# A nanobody against a dinitrogenase iron-molybdenum cofactor protein

A protein surface that mixes charged and hydrophobic side chains poses a chemical problem: a binder must cover the greasy parts without stripping polar groups of water and leaving them unpaired. Here that surface belonged to the dinitrogenase iron-molybdenum cofactor protein of a Spirochaetales bacterium, possibly a single domain of it. All structures and binding outcomes below were computed, and none was measured.

Target sequence: MKKIAVASEGSRVSDHFGLCKDFMIYSVDGARINHVEMIANPGHKPCELPEFVETTGATTLITGSMGKAAAENFHRMGIEVILGVKGESEQAVQTYLKGELESSGNICDSWICEFFEN

Starting nanobody: QVQLVESGGGLVQAGGSLRLSCAVSGRTSSNYDMGWFRQAPGKEREFVATIIGILDSTLYADSVKGRFTISRDTAKNMVFLQMNSLKIEDTALYYCAVANGILGNKVREADAYKYWGQGTQVTVSS

Here is the predicted structure of the unmutated complex.
Amino acid sequence: MKKIAVASEGSRVSDHFGLCKDFMIYSVDGARINHVEMIANPGHKPCELPEFVETTGATTLITGSMGKAAAENFHRMGIEVILGVKGESEQAVQTYLKGELESSGNICDSWICEFFEN
Amino acid sequence: QVQLVESGGGLVQAGGSLRLSCAVSGRTSSNYDMGWFRQAPGKEREFVATIIGILDSTLYADSVKGRFTISRDTAKNMVFLQMNSLKIEDTALYYCAVANGILGNKVREADAYKYWGQGTQVTVSS
């Protein structure tokens, strides 16, 4: 059973990975969502959030923007990242499972983006 | 919108060399994964090599490691595949592909890549 994490603001995809309110963890079987768990963002330092997401067992992370350091950490962990996503969290997951979710390429390369995505 | 155009394919004798080029136009990021896949008649697309964009590092299929080298010129938005010591088994249609994100452990999976070229034919003869 696969797990997909969404950086969330309520039921919607967060504009910023590091500043999201919650992570919604979807347990999926093929194209079917079996379970959803909402876990509050622990408020860790930027380097620690990718590690926290890894502990959930997610192999895919869906979010709006993300800093370069976080993206590098996810790549090293073998976690797929889909960027530039907007709208409802569940709809994003369903679109992803159909192979139709597009990434807009919102990696922020500036130190300011990394700083704000704590 | 991203467009990819491969070139450099052709007919070559076994043991020979070819260099494939892929011109990438449109909006991309040097942080995204970029790679080469190939497809022989009647087979599925097979992973050949990729540049892991965020790390600026390379990954190769075992069947081509030591013979093929992937590289890029980010200023000119080009990706290259240098193919040395070619074998008959390397005969295929070679595709350039660019991700629209960071693929993680899916970097070897063709269906994870969003943008594809038309392919360039490589034929290796004995």
């Amino acid at each position: 059973m696969k797990k997909i994490a969404v950086a969330s603001e309520g039921s919607r995809v967060s504009d910023h990975f590091g500043l999201c309110k919650d992570f919604m963890i979807y347990s999926v079987d093929g194209a079917r969502i079996n379970h959803v768990e909402m876990i509050a963002n622990p408020g860790h330092k930027p380097c620690e959030l990718p590690e926290f997401v890894e502990t959930t067992g997610a192999t895919t992370l869906i979010t709006g923007s993300m800093g370069k350091a976080a993206a590098e950490n996810f790549h090293r962990m073998g976690i797929e990242v889909i960027l530039g996503v907007k709208g409802e969290s569940e709809q994003a997951v369903q679109t992803y499972l159909k192979g139709e979710l597009e990434s807009s390429g919102n990696i922020c390369d500036s130190w300011i983006c990394e700083f704000f995505e704590n | 919108q991203v467009q990819l155009v491969e070139s450099g394919g052709g007919l070559v004798q076994a043991g020979g060399s070819l260099r494939l080029s892929c011109a990438v136009s449109g909006r991309t990021s040097s942080n995204y994964d970029m790679g080469w896949f190939r497809q022989a008649p009647g087979k599925e697309r097979e992973f050949v090599a990729t540049i892991i964009g965020i790390l600026d590092s390379t990954l190769y299929a075992d069947s081509v490691k030591g013979r093929f080298t992937i590289s890029r010129d980010t200023a000119k938005n080009m990706v290259f595949l240098q193919m040395n010591s070619l074998k008959i088994e390397d005969t295929a249609l070679y595709y350039c592909a660019v991700a629209n994100g960071i693929l993680g452990n899916k970097v070897r999976e063709a269906d994870a890549y969003k943008y594809w070229g038309q392919g360039t034919q490589v034929t290796v003869s004995s």

Residues are numbered sequentially along each chain, not by an antibody scheme. At each step a script made replacements in the current lead, the best nanobody so far.

## The three binding loops

The first step put leucine in place of Ile54 in CDR2 and arginine in place of Asn100 in CDR3. Against the starting design, the predicted advantage went to the original. Neither had a reliable binding pose, so contacts could not explain the difference.

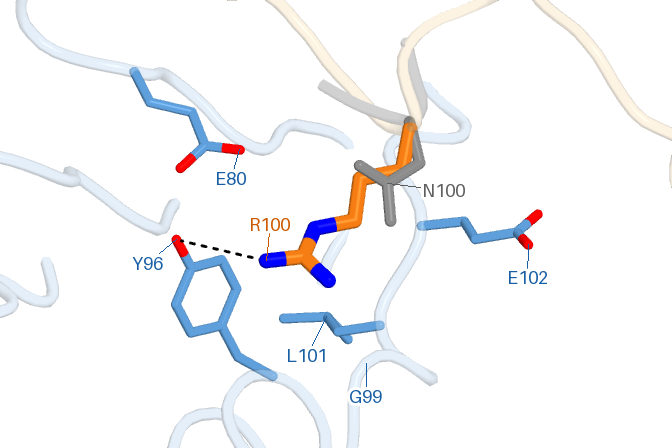
Arginine in place of Asn100 near target Glu80, Tyr96 and Glu102, with the old binder laid onto the new pose (old side chain gray, new orange, target residues blue). In every panel, a dashed line is a polar contact in that particular model; some don't hold up in repeat predictions, and the text doesn't count them.

The binder with leucine in place of Asn31 in CDR1 and histidine in place of Tyr115 in CDR3 was predicted to outbind the starting design, and became the current lead. A pose now emerged, but neither new side chain touched the target consistently, leaving the source of the gain unclear.

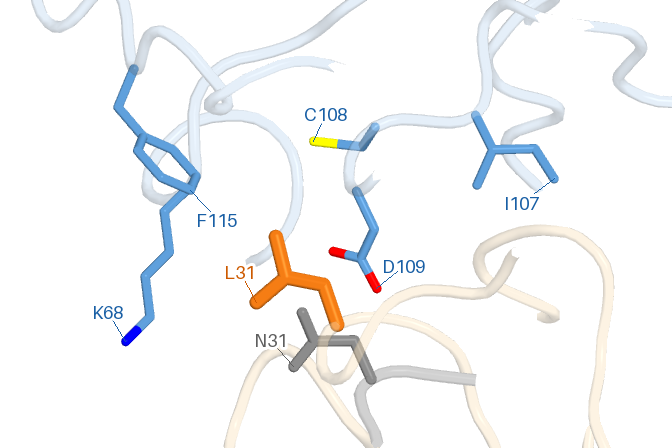
Leucine in place of Asn31, with target Lys68, Ile107 and Asp109.

With tryptophan in place of Ile54, the model indicated a much weaker interface. Ile54 had rested against Lys68, Ala71, Glu72 and His75 on a target helix, and the variant had no dependable pose. The large indole ring probably could not fit where the compact isoleucine had.

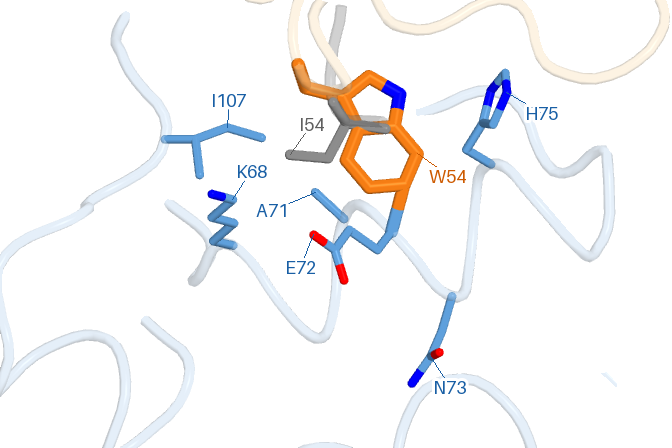
Tryptophan in place of Ile54, with target Lys68, Ala71, Glu72 and His75.

Owing to serine in place of Leu55 in CDR2 and valine in place of Leu103 in CDR3, the modelled complex weakened. Leu55 had lain against target Glu72 and His75, while Leu103 had only grazed target Glu80. The pose became uncertain, perhaps because serine covered less of the helix, though the two effects could not be separated.

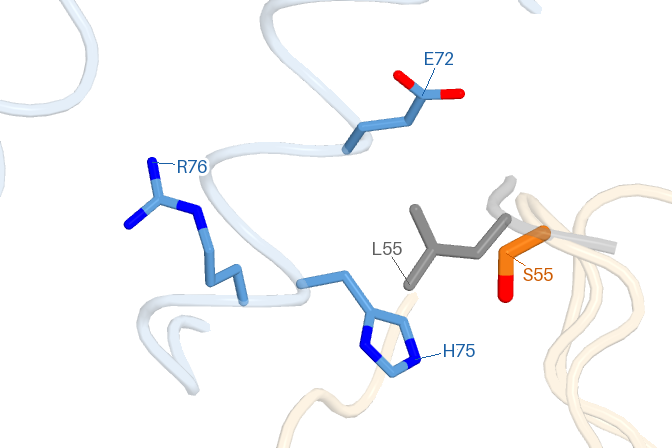
Serine in place of Leu55, with target Glu72, His75 and Arg76.

After arginine was put in place of Leu103 and valine in place of Lys114, both in CDR3, the binder showed a large predicted loss in affinity. The old residues had merely brushed target Glu80 and Gly99, respectively. Arginine might have paired with the glutamate, but no trustworthy pose formed, and such faint earlier contacts did not explain the drop.

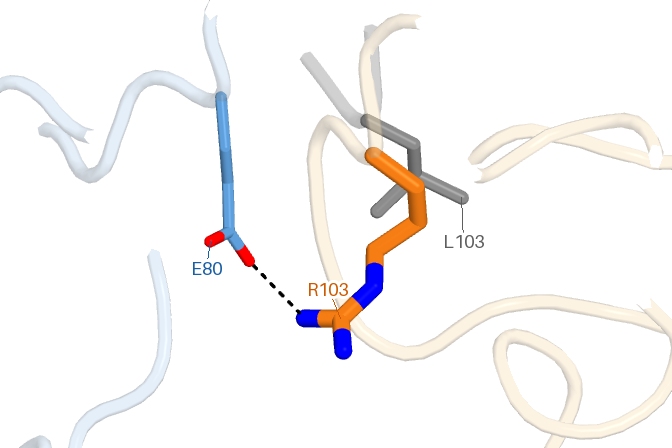
Arginine in place of Leu103, with target Glu80.

Computationally, the binder carrying glycine in place of Leu55 bound unfavorably compared with the current lead. Glycine had no side chain to lay against target Glu72 and His75, and the pose again became unreliable. Made alone, this replacement suggested that leucine's bulk mattered, although glycine may also have loosened the loop.

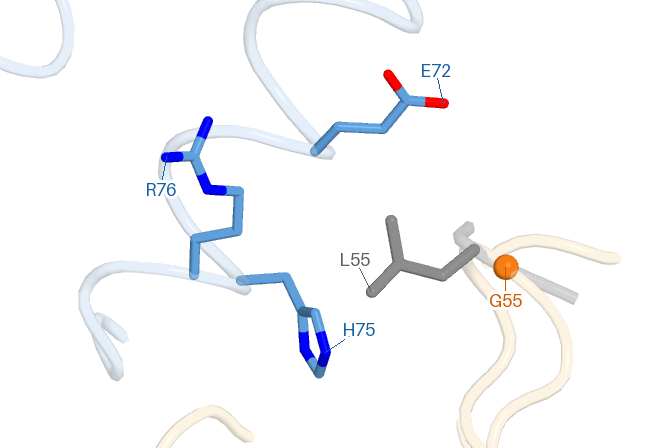
Glycine in place of Leu55, with target Glu72, His75 and Arg76.

## CDR1 and the target's C-terminal region

Phenylalanine in place of Tyr32 was then compared with the current lead: the predicted advantage went to the variant by a wide margin, and it took over. Tyrosine had touched target Leu83 and Ile107, whereas phenylalanine met Leu83, Trp111 and Ile112. Binder Arg27, Ser29 and Leu31 also gained contacts with target Trp111, Ser110 and Ile112, respectively. Without a hydroxyl to bury, the ring probably settled more easily among hydrophobic neighbors.

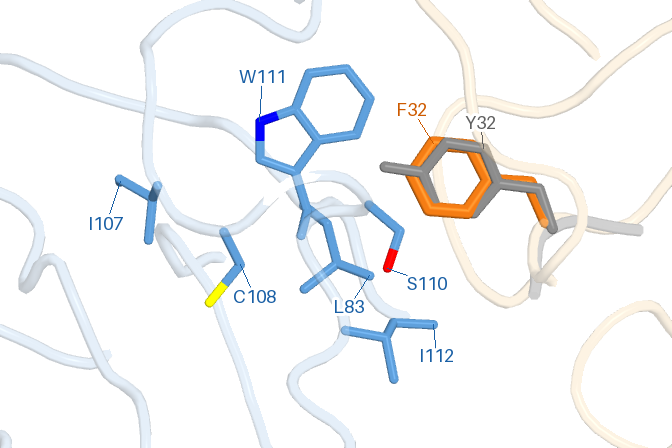
Phenylalanine in place of Tyr32, with target Leu83, Ile107, Trp111 and Ile112.

## CDR3 and the neighboring CDR2

The binder with threonine in place of Leu103 and serine in place of Lys114 was expected to outbind the current lead, and both replacements were carried forward. Thr103 exchanged leucine's slight touch on target Glu80 for a hydrogen bond to target His75, while Ser114 made no lasting contact.

The pose shifted as well. Binder Asp33 gained a hydrogen bond to His75, and Leu31 and Phe32 moved onto target Ile107, while the recent contacts of Arg27, Ser29 and Leu31 disappeared. Polar partners for the histidine ring plausibly helped, but this step alone could not assign the credit.

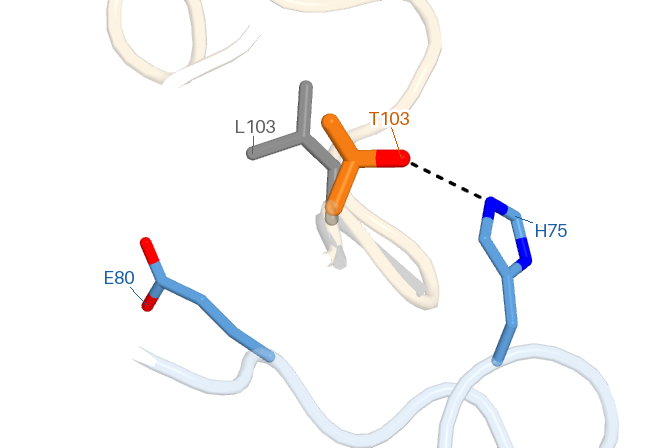
Threonine in place of Leu103, with target His75 and Glu80.

Given leucine in place of Ile54 and aspartate in place of Asn105 in CDR3, the model reported a greatly weakened interface with no clear pose. Ile54 had bridged the target helix and target Ile107, and Asn105 had sat against target Gly78, with a hydrogen bond between their backbones. Either the altered branching at 54 or a new negative charge near target Glu80 could have been responsible.

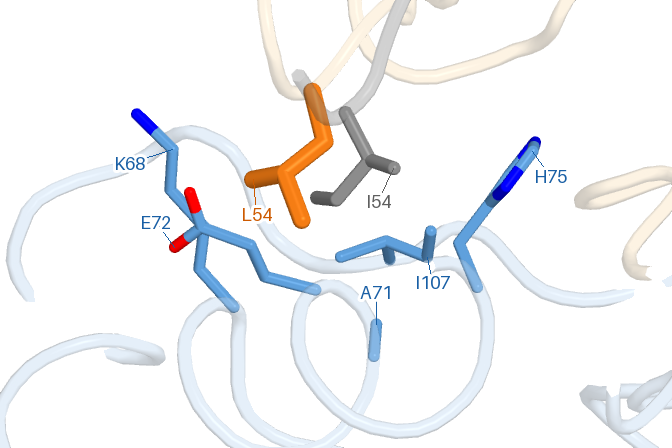
Leucine in place of Ile54, with target Lys68, Ala71, Glu72, His75 and Ile107, the variant laid onto the earlier design's pose.

Owing to leucine in place of Ile54, this time with serine in place of Asn100, the predicted complex weakened sharply and lacked a settled pose. Asn100 had hydrogen-bonded to the backbone of target Leu101 and Ser103 and leaned on target Glu102. Serine may have been too short to do the same, though Leu54 was an equally possible cause.

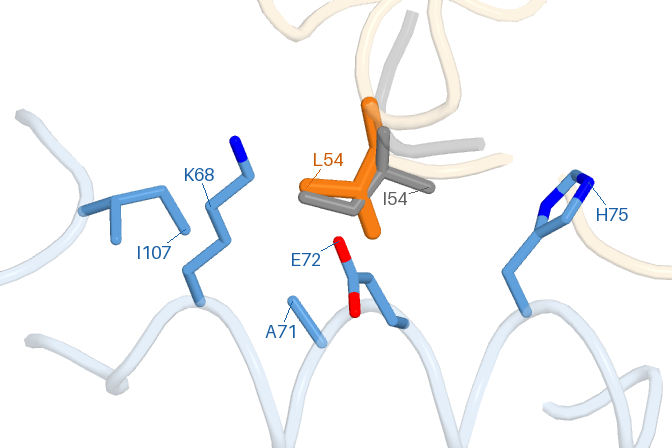
Leucine in place of Ile54, with target Lys68, Ala71, Glu72, His75 and Ile107.

After asparagine was put in place of Ser30 in CDR1 and lysine in place of His115, predicted affinity fell below that of the current lead. Position 30 made no stable contact either way. Lys115 turned a glancing contact with target Glu102 into a salt bridge, and binder Asn100 gained a backbone hydrogen bond with target Leu83. However, Asp33 lost its bond to target His75, Asn100 its bond to target Ser103, and Leu55 its contact with target Arg76. The gains apparently did not cover these losses.

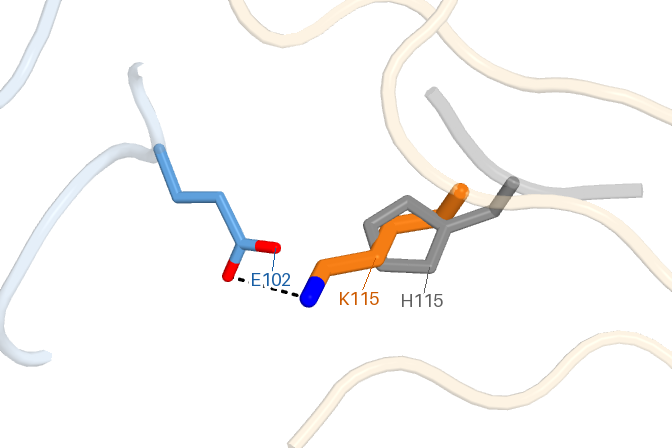
Lysine in place of His115, with target Glu102.

Computationally, the binder carrying leucine in place of Thr103 bound far less favorably than the current lead. Leucine could not hydrogen-bond to target His75 and only skimmed target Glu80. Binder Asp33, Phe32 and Leu55 lost their contacts with target His75, Ile107 and Arg76, respectively, although Asn100 gained packing on target Ser103 and Lys106 a hydrogen bond to target Tyr96. This single reversal showed that threonine mattered in the model, probably by helping to hold the wider pose.

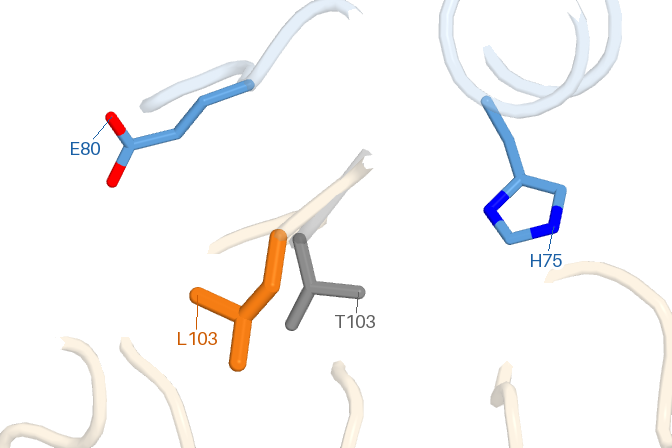
Leucine in place of Thr103, with target His75 and Glu80.

## The loops along the target's helix and strand

Serine in place of Thr28 in CDR1 and histidine in place of Val107 in CDR3 were set against the current lead, which kept a large predicted advantage. Neither residue at 28 engaged the target steadily, and histidine lost valine's light contact with target His75. Binder Asp33 and Ile54 also lost His75, and Leu31 left target Ile107. The replacements may therefore have acted indirectly, through loop shape.

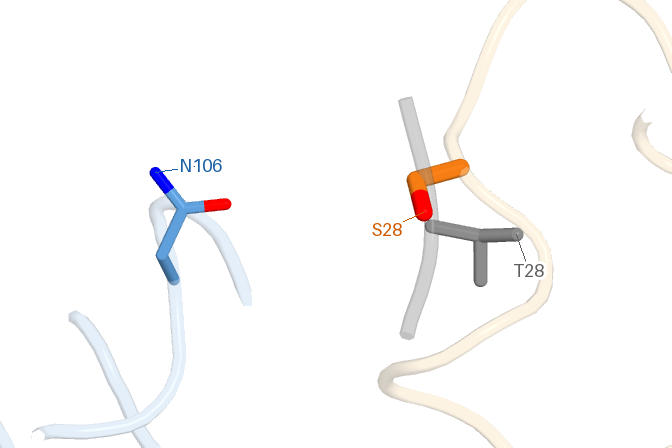
Serine in place of Thr28, with target Asn106.

The binder with asparagine in place of Asp33 and histidine in place of Lys106 was predicted to underperform the current lead badly, and its pose was unresolved. Asp33 had hydrogen-bonded to target His75, and Lys106 had formed a salt bridge with Glu80 on the target strand. Asparagine is neutral, and histidine is shorter than lysine and mostly uncharged, so either pairing could have suffered.

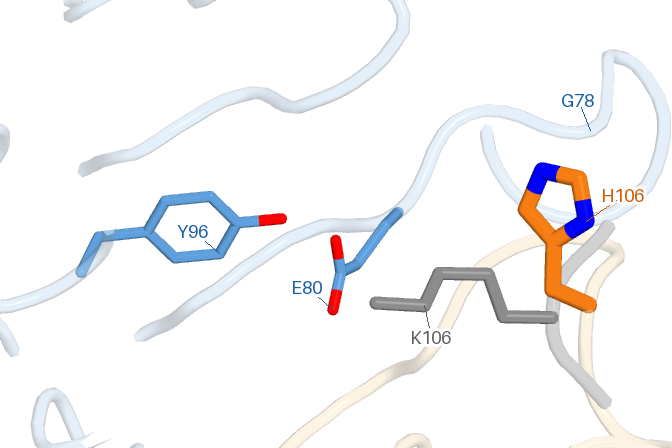
Histidine in place of Lys106, with target Gly78, Glu80 and Tyr96, the variant laid onto the earlier design's pose.

With phenylalanine in place of Ile52 in CDR2 and valine in place of Thr103, the model gave a far weaker interface. Phe52 still lay against target His75, but Val103 lost the hydrogen bond there and scarcely reached target Glu80. Binder Asp33 lost His75 too, and Ile54 lost target Lys68 and His75. Valine resembles threonine in shape, which pointed to the missing hydroxyl, although crowding by Phe52 could have contributed.

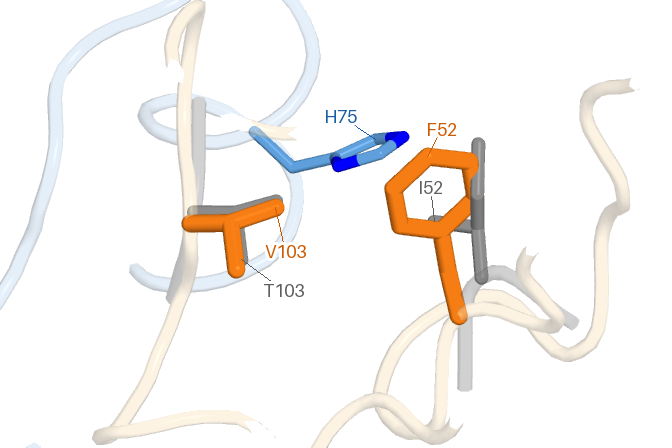
Phenylalanine in place of Ile52 and valine in place of Thr103, with target His75.

Owing to leucine in place of Ile54 and arginine in place of Asn100, the opening pair now tried in the current lead, the computed complex weakened greatly. Arg100 formed a salt bridge with target Glu80, lay against target Ile82, Tyr96 and Glu102, and hydrogen-bonded through its backbone to target Ser103. Binder Ser114 and His115 also bonded to Glu102. Yet Leu54 missed target Lys68 and Ile107, Phe32 left target Leu83 and Ile107, and Asp33 lost target His75. The new polar contacts seemed a poor trade for that fit.

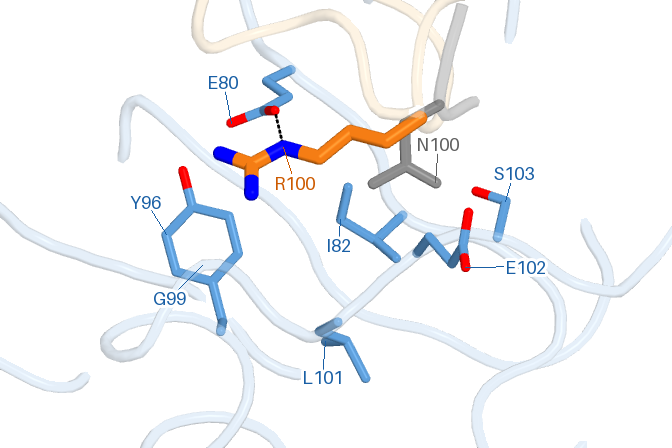
Arginine in place of Asn100, with target Glu80, Ile82, Tyr96, Glu102 and Ser103.

## The whole interface

The best design came from the eighth step and carried Leu31, Phe32, Thr103, Ser114 and His115. It was predicted to bind far better than the start, with moderate confidence in its interface.

Final nanobody: QVQLVESGGGLVQAGGSLRLSCAVSGRTSSLFDMGWFRQAPGKEREFVATIIGILDSTLYADSVKGRFTISRDTAKNMVFLQMNSLKIEDTALYYCAVANGITGNKVREADAYSHWGQGTQVTVSS

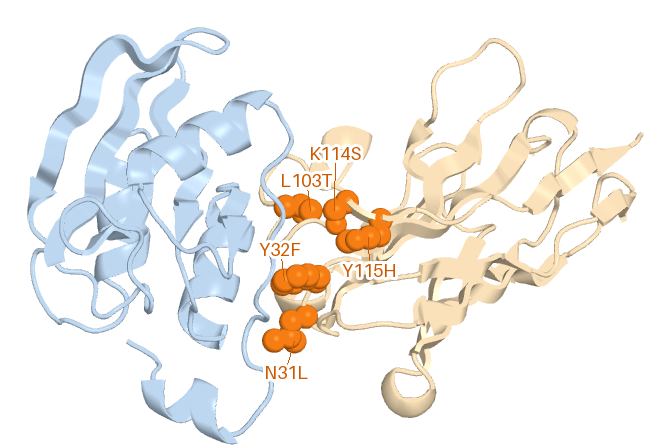
The final complex, with the target pale blue, the binder pale orange and side chains that differ from the start as orange spheres.

The predictions favored surrounding target His75 with both polar and hydrophobic partners. Binder Thr103 and Asp33 supplied hydrogen bonds, while Ile52, Ile54, Leu55 and Ile102 supplied aliphatic packing. Phenylalanine was preferred to tyrosine at binder position 32, against target Leu83 and Ile107, with Leu31 alongside.

CDR3 also gripped the target's backbone, with Asn100 bonding to target Leu101 and Ser103, Ile102 to target Val81 and Asn105 to target Gly78, while Lys106 paired with target Glu80. None of these was tested singly.

The predictions argued against tryptophan at binder position 54, very small residues at 55 and a return to leucine at 103. Every variant with leucine at 54 also fared worse, though always with a second replacement. New salt bridges did not pay when they came at the cost of the contacts around target His75.